Q: The target is 7,8-dihydroneopterin aldolase from Chitinophagia.

Target sequence: MSIHNHMRISLNQVSFLGYHGMYAEEKKIGNNFIVDLYVDFTPAQNSITHLEHTVDYVTVFELVQKRMAIPTSLIETIVGDLADQILNEYSLVQEVYIKITKEKMPIKNFEGNISVALTKKRVV

Starting nanobody sequence: QVQLQESGGGLVQAGGSLRLSCTASGRTFSDYAMGWFRQAPGKEREFVATVSPDGDFTDYADSVKGRFTISRDNAKNTVYLQMNSLKPEDTAVYYCAAFVPVVSGGREPKRYWGQGTQVTVSS

Here is the predicted structure of the unmutated complex.
């Protein structure tokens, strides 16, 4: 009887100062952005003892940090770029989910936040 | 630490072209997204364009799309702004900026700024 492991590694509620948005003021002042991300994969071995057996979550965080530092008008572009980059960099990953929440909205009388999320799956 | 120096500003007639350059000193130029901002007299500094560290992603303010092109040459530690079809409303001091990656909850994020170069577009 074979046992198949399925693993999820998550970045939860990681906060970044970023300069994203369609309005000029957003690129001038910046905003707080919250990233929630997971990757799903089957470990390369049943007993995980080395980084090559899994996905290095430090490196995933560094990819996110680098992308969030590039001012971008549409958050949709950011989630798409990150999903593609993760799938391209990590052959073990079968599915990536990325949600980016913009905490402050420059919309009169708007109380709350908005988020954009993307799930992307490797085609078998 | 990054020091930024703009050049290429000047006086040009409406419809004309200029190319601005911004040269960086420092070891980490290729790690930073770069951008251009401008400030007209009596107005707030506004975003113009940005380019990713590898040059593959660019973004522009609506007011300059189709007329301005940002690019970079990492071998020369230089970012450029090609400005075509210039209008009098493009008159401003143009500033180069480098964007530092930061995580919220730490110190205030730093953007490094150049000293600016004047662009004047006459009608």
């Amino acid at each position: 009887m074979s046992i198949h492991n399925h693993m999820r590694i998550s970045l939860n509620q990681v906060s970044f100062l970023g300069y994203h948005g369609m309005y000029a003021e957003e690129k001038k002042i910046g905003n707080n952005f919250i990233v929630d991300l997971y990757v799903d994969f089957t470990p390369a071995q049943n007993s995980i003892t080395h980084l090559e057996h899994t996905v290095d979550y430090v490196t995933v965080f560094e990819l996110v940090q680098k992308r969030m530092a590039i001012p971008t008008s549409l958050i949709e572009t950011i989630v798409g770029d990150l999903a593609d980059q993760i799938l391209n960099e990590y052959s073990l990953v079968q599915e990536v989910y990325i949600k980016i929440t913009k905490e402050k909205m420059p919309i009169k009388n708007f109380e709350g936040n908005i988020s954009v999320a993307l799930t992307k799956k490797r085609v078998v | 630490q990054v020091q930024l120096q703009e050049s290429g500003g000047g006086l040009v007639q409406a419809g004309g072209s200029l190319r601005l350059s911004c040269t960086a000193s420092g070891r980490t130029f290729s790690d930073y997204a770069m951008g251009w901002f401008r400030q007209a007299p009596g107005k707030e500094r506004e975003f113009v364009a940005t380019v990713s560290p590898d040059g593959d992603f660019t973004d522009y303010a609506d007011s300059v799309k189709g007329r301005f092109t940002i690019s970079r040459d990492n071998a020369k530690n230089t970012v450029y702004l090609q400005m075509n079809s210039l209008k009098p409303e493009d008159t401003a001091v143009y500033y180069c900026a480098a964007f530092v990656p930061v995580v919220s909850g730490g110190r205030e994020p730093k953007r490094y700024w150049g000293q600016g170069t004047q662009v004047t577009v006459s009608s």

All structures and binding effects here are predicted by computation, not measured.

The binder's K110, in CDR3, has no steady contact with the target. If K110->G went into the binder, would the predicted complex be more or less stable?

A: More stable, by prediction, so this mutant becomes the current lead. G110 only grazes the target's L17 and Y19, and the binder's E44 now sits near the target's E25, a like charge. These contacts don't explain the gain; glycine may give the loop room or freedom to settle.

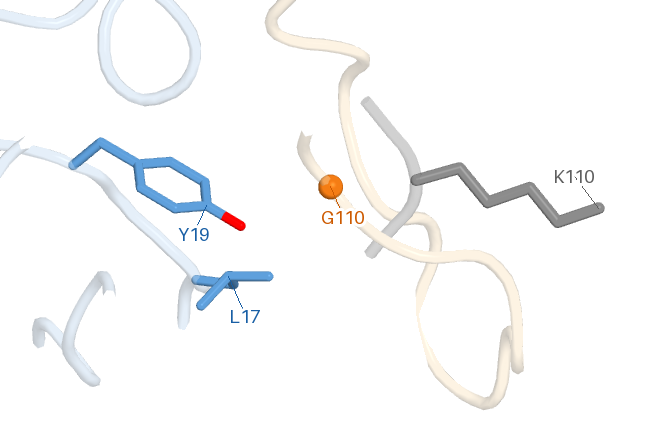
K110->G beside target L17 and Y19, with the old side chain in gray, the new one in orange and target residues in blue. Here and below, any dashes link polar atoms that lie close in one sampled model; the discussion ignores those that don't recur across predictions.

Q: The binder's F99, in CDR3, rests against the target's Y19 and P71. Will the target be bound less tightly after F99->I?

A: Yes, far less tightly in the prediction, and the lead stays. No reliable pose emerges, so the new contacts are unknown. Isoleucine is hydrophobic too, but probably can't replace a flat ring lying against tyrosine and proline.

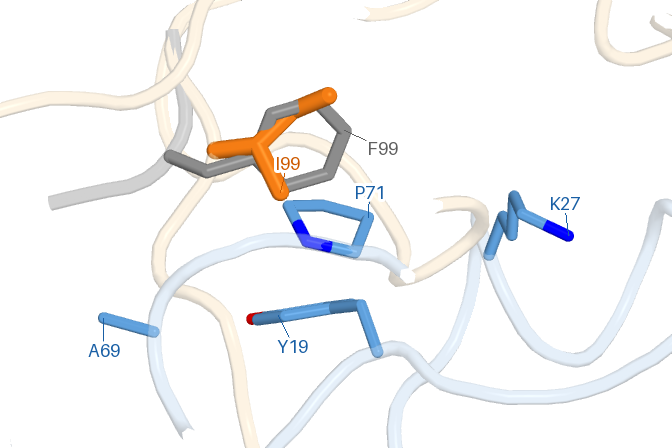
F99->I laid onto the lead's pose, with target Y19, K27, A69 and P71.

Q: In the binder's CDR2, F57 lies against the target's I70 and T72, while D59 hydrogen bonds to the backbone and side chain of target S73. Would F57->Q + D59->K hurt how this binder sticks?

A: Yes, it's predicted to hurt badly, and neither substitution is kept. The mutant can't be placed with confidence. Losing aromatic packing or replacing a hydrogen bond acceptor with a long, positive side chain could each be responsible.

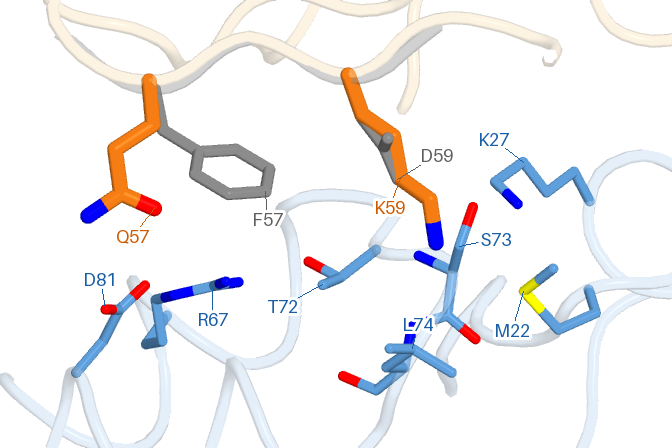
F57->Q + D59->K laid onto the lead's pose, with target residues including R67, T72, S73 and D81.

Q: With F99->L, replacing the binder's ring against target Y19 and P71, does the binder become less sticky?

A: Yes, it's expected to be much less sticky, so F99 stays. There is no dependable pose to inspect. Leucine branches farther from the backbone than isoleucine yet also loses heavily, suggesting that hydrophobicity alone isn't enough here.

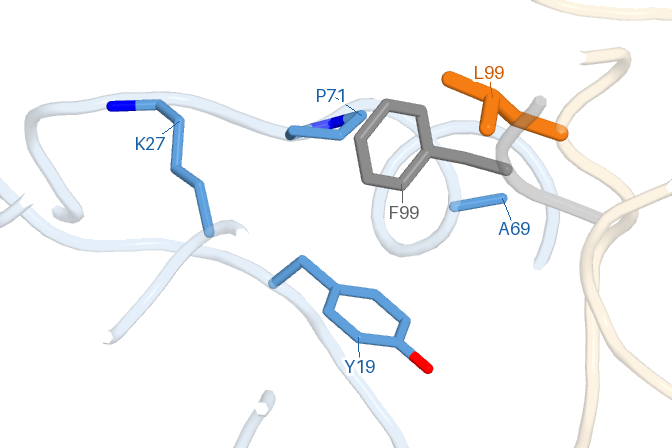
F99->L with target Y19, K27, A69 and P71.

Q: The binder's F99 meets target Y19 and P71, and its G110 brushes target L17 and Y19. If F99->H + G110->R were made, would you call the result a stronger or weaker binder?

A: Far weaker, as computed, with no trustworthy pose, so the lead holds. Histidine's ring is smaller and more polar, and arginine restores bulk where removing it helps. Either could matter, and this pair can't separate them.

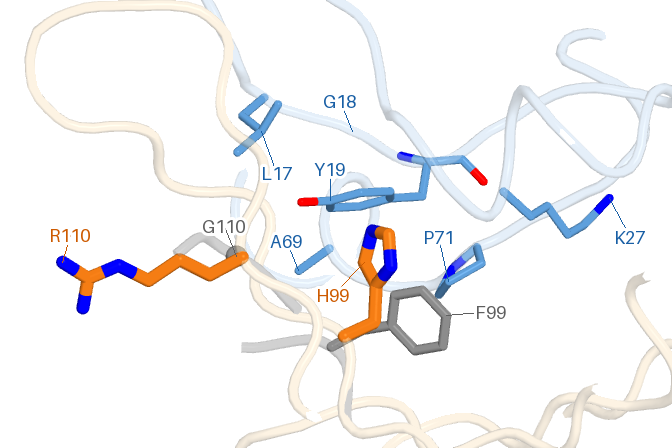
F99->H + G110->R laid onto the lead's pose, with target residues including L17, Y19 and P71.

Q: The binder's P101, in CDR3, sits against the target's A69. If P101->Y went in, would the complex be more or less stable?

A: Less stable in the model, so it isn't carried forward. Y101 reaches the target's L17 and Q65 as well as A69, but the binder's V102 loses its contact with L17. The large ring seems to gain its contacts at its neighbor's expense.

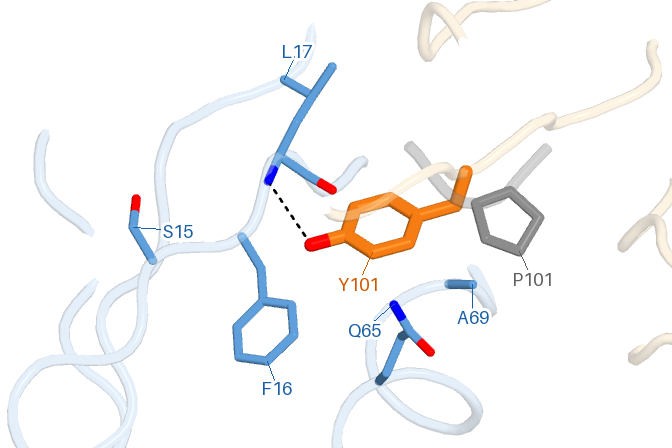
P101->Y with target S15, F16, L17, Q65 and A69.

Q: The binder's S52, in CDR2, touches target I70, and its F99 touches target Y19 and P71. Will the target be bound less tightly after S52->G + F99->I?

A: Yes, predicted binding is far weaker, no pose is reliable, and the lead is unchanged. F99->I causes a large loss alone, so this says little about glycine at binder position 52.

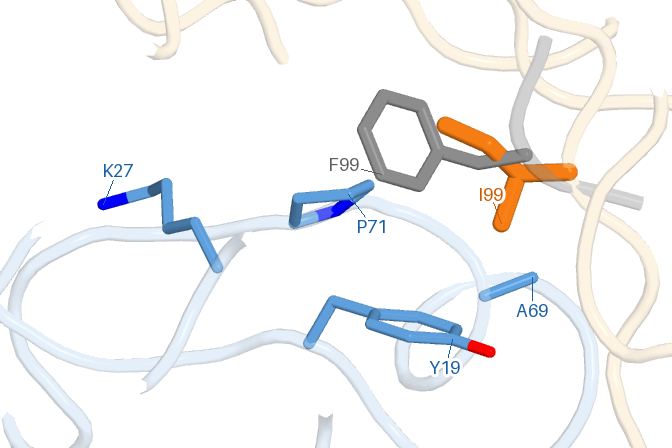
F99->I with target Y19, K27, A69 and P71.

Q: The binder's P53, in CDR2, leans on target I70. Its R111, in CDR3, lies along target Y19 and K28 and hydrogen bonds to the backbone of K27 and K28. Would P53->Q + R111->A hurt binding?

A: No, the prediction shows no real effect, and the current lead stays. Q53 contacts the target's K66, while A111 keeps only Y19. The binder's E44 also no longer sits near target E25. The arginine's hydrogen bonds may be dispensable, or gains and losses may cancel.

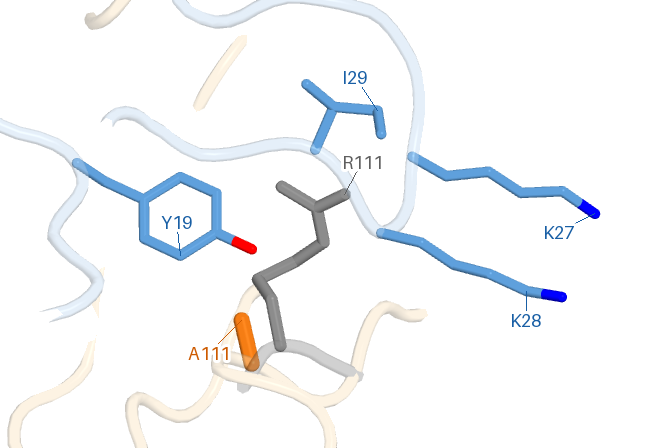
R111->A with target Y19, K27, K28 and I29.

Q: The binder's S52 and P53 both contact target I70. With S52->G + P53->Q, does the binder become less sticky?

A: No, it's predicted to become stickier, and this is now the current lead. G52 only skims I70, while Q53 fits against the target's K66 and I70 and hydrogen bonds to the K66 backbone. The binder's D54 gains a salt bridge with K66, and its V103 reaches target F61. Glycine may let CDR2 adjust so that its polar side chains engage the lysine, though neither substitution is tested alone.

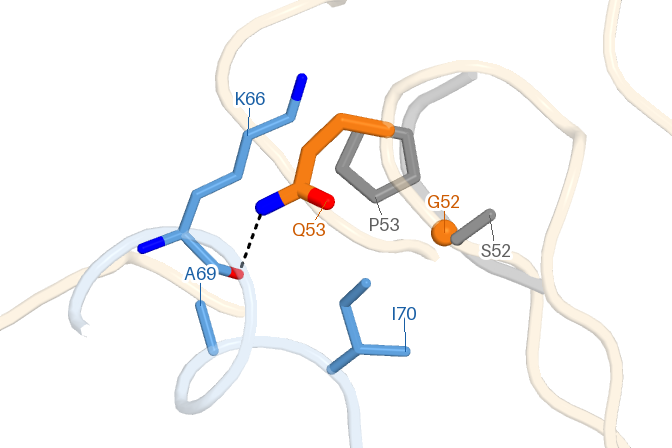
S52->G + P53->Q with target K66, A69 and I70.

Q: In CDR3, the binder's P101 now contacts target Q65 and A69, and its V103 contacts target F16 and F61. Would you call P101->A + V103->P a stronger or weaker binder?

A: Stronger, as modelled, and it takes over as the current lead. A101 nestles against the target's F16, Q65 and A69, and its backbone hydrogen bonds to Q65. P103 makes only glancing contact with target S15, F16 and L17. The binder's S104 picks up target N32 but gives up its packing and backbone hydrogen bond with S15, and its R111 stops packing against target K28. Alanine has the backbone NH that proline lacks, and moving the proline may reshape the loop favorably, but the credit belongs to the pair.

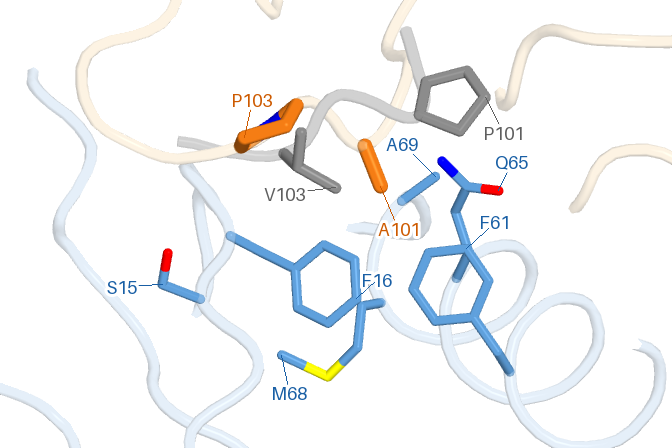
P101->A + V103->P with target residues including F16, F61, Q65 and A69.

Q: The binder's A101 has those contacts with target F16, Q65 and A69, while its R111 touches target Y19 and bonds to the K27 and K28 backbone. With A101->Y + R111->M, would the complex be more or less stable?

A: Less stable, the prediction says, so both are dropped. Y101 touches F16 and Q65 without the hydrogen bond, and M111 lies on Y19 and K28 without arginine's bonds. The binder's V102 loses its backbone hydrogen bond with target L17, and its S104 loses those to the target's F16 and L17 backbone. Tyrosine again appears to disturb the loop, although methionine may share the blame.

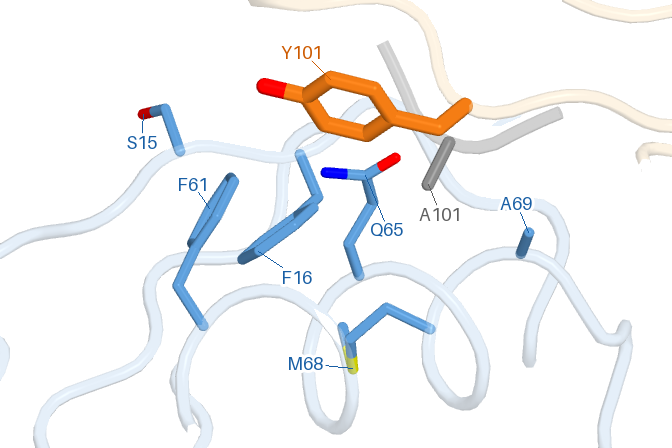
A101->Y with target residues including F16, Q65 and A69.

Q: The binder's S104, in CDR3, hydrogen bonds to the backbone of target F16 and L17, and both touches and bonds to target N32. Will the target be bound less tightly after S104->V?

A: No, about equally tightly by prediction, and the lead keeps serine. V104 trades the hydrogen bonds for packing against L17 and N32. Nonpolar contact may make up for them, especially as hydrogen bonds partly just replace bonds to water.

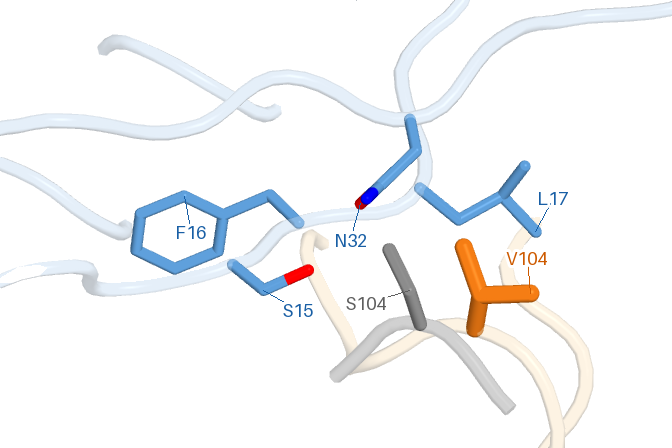
S104->V with target S15, F16, L17 and N32.

Q: The binder's V100, in CDR3, hardly reaches the target's A69. Would V100->K hurt how this binder sticks?

A: No, no real effect is expected, and the lead stands. K100 is just as marginal against A69, probably leaving room for its charge. The salt bridge between the binder's E44 and the target's K28 disappears, which suggests it isn't essential.

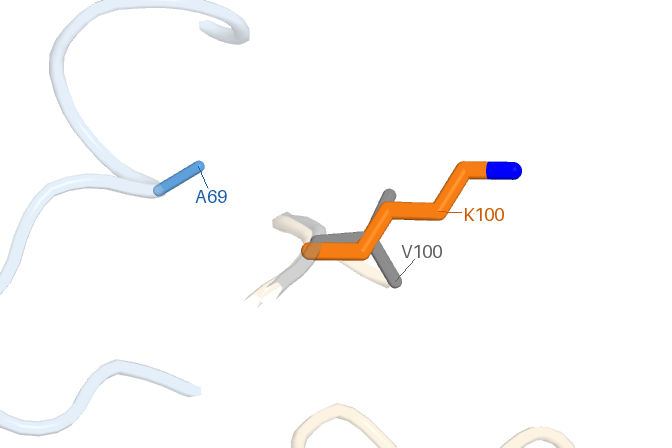
V100->K with target A69.

Q: The binder's A33, in CDR1, sits against the target's I70. With A33->L, does the binder become less sticky?

A: Yes, far less sticky in the model, so alanine stays. No convincing pose is found. Alanine likely fills a tight space beside I70, where leucine would hold the surfaces apart.

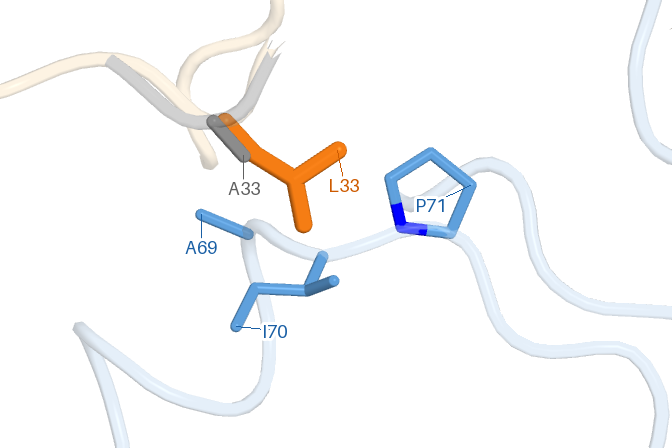
A33->L laid onto the lead's pose, with target A69, I70 and P71.

Q: The binder's T50, in CDR2, rests on target P71 and hydrogen bonds to its backbone, while its G110 grazes target L17 and Y19. If T50->N + G110->R were made, would you call the result stronger or weaker?

A: Much weaker, by prediction, and it isn't kept. N50 retains the hydrogen bond but loses the packing, and R110 presses against L17. The binder's F47 loses target K27, and its D59 loses its hydrogen bonds to target S73. Such scattered losses suggest the binder shifts, which either substitution could cause.

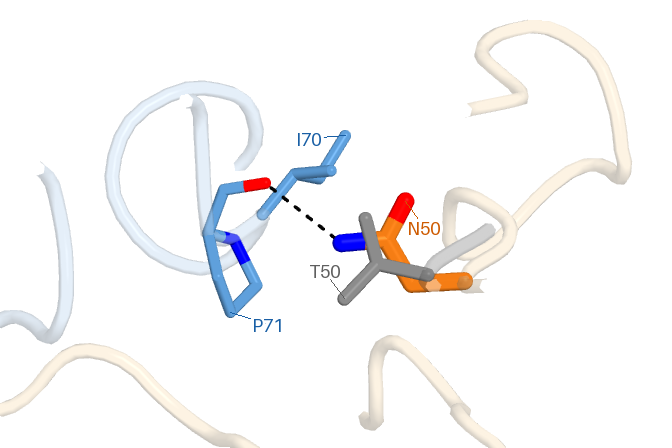
T50->N with target I70 and P71.

Q: Which design comes out best overall?

A: The one carrying S52->G + P53->Q + P101->A + V103->P + K110->G. It's predicted to bind far better than the start, with moderate confidence in the modelled interface.

Its sequence: QVQLQESGGGLVQAGGSLRLSCTASGRTFSDYAMGWFRQAPGKEREFVATVGQDGDFTDYADSVKGRFTISRDNAKNTVYLQMNSLKPEDTAVYYCAAFVAVPSGGREPGRYWGQGTQVTVSS

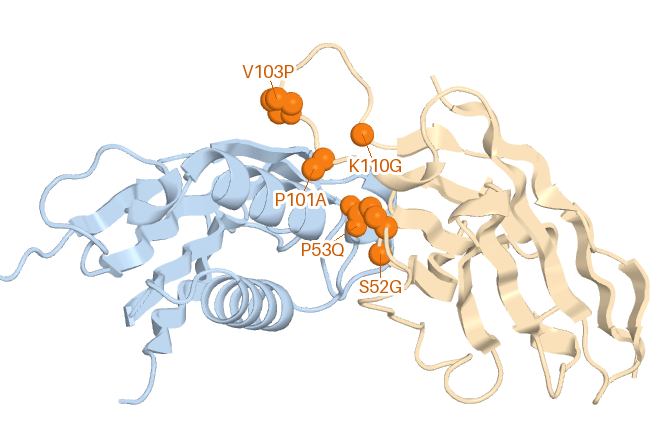
The whole final complex, with the target in pale blue, the binder in pale orange and side chains that differ from the start as orange spheres.

Q: What does this target want from a binder?

A: The predictions favor a close fit around the target's Y19, I70 and P71. On the binder, that means phenylalanine at 99 and a small residue at 33. They also favor keeping the binder's T50, aromatic F57 and acidic D59 along the target loop from I70 to S73, though that evidence comes from paired substitutions.

At the target's K66, they favor the binder's G52 with a polar Q53, alongside an acidic D54. Near the target's F16, L17 and Q65, they favor a small A101 paired with P103 in CDR3, with the binder's V102 bonded to the L17 backbone, and glycine at 110. Binder position 100 tolerates lysine, and 104 tolerates valine.

They argue against aliphatic replacements at binder position 99, added bulk at 33 or 101 and, less certainly, a long positive side chain at 110.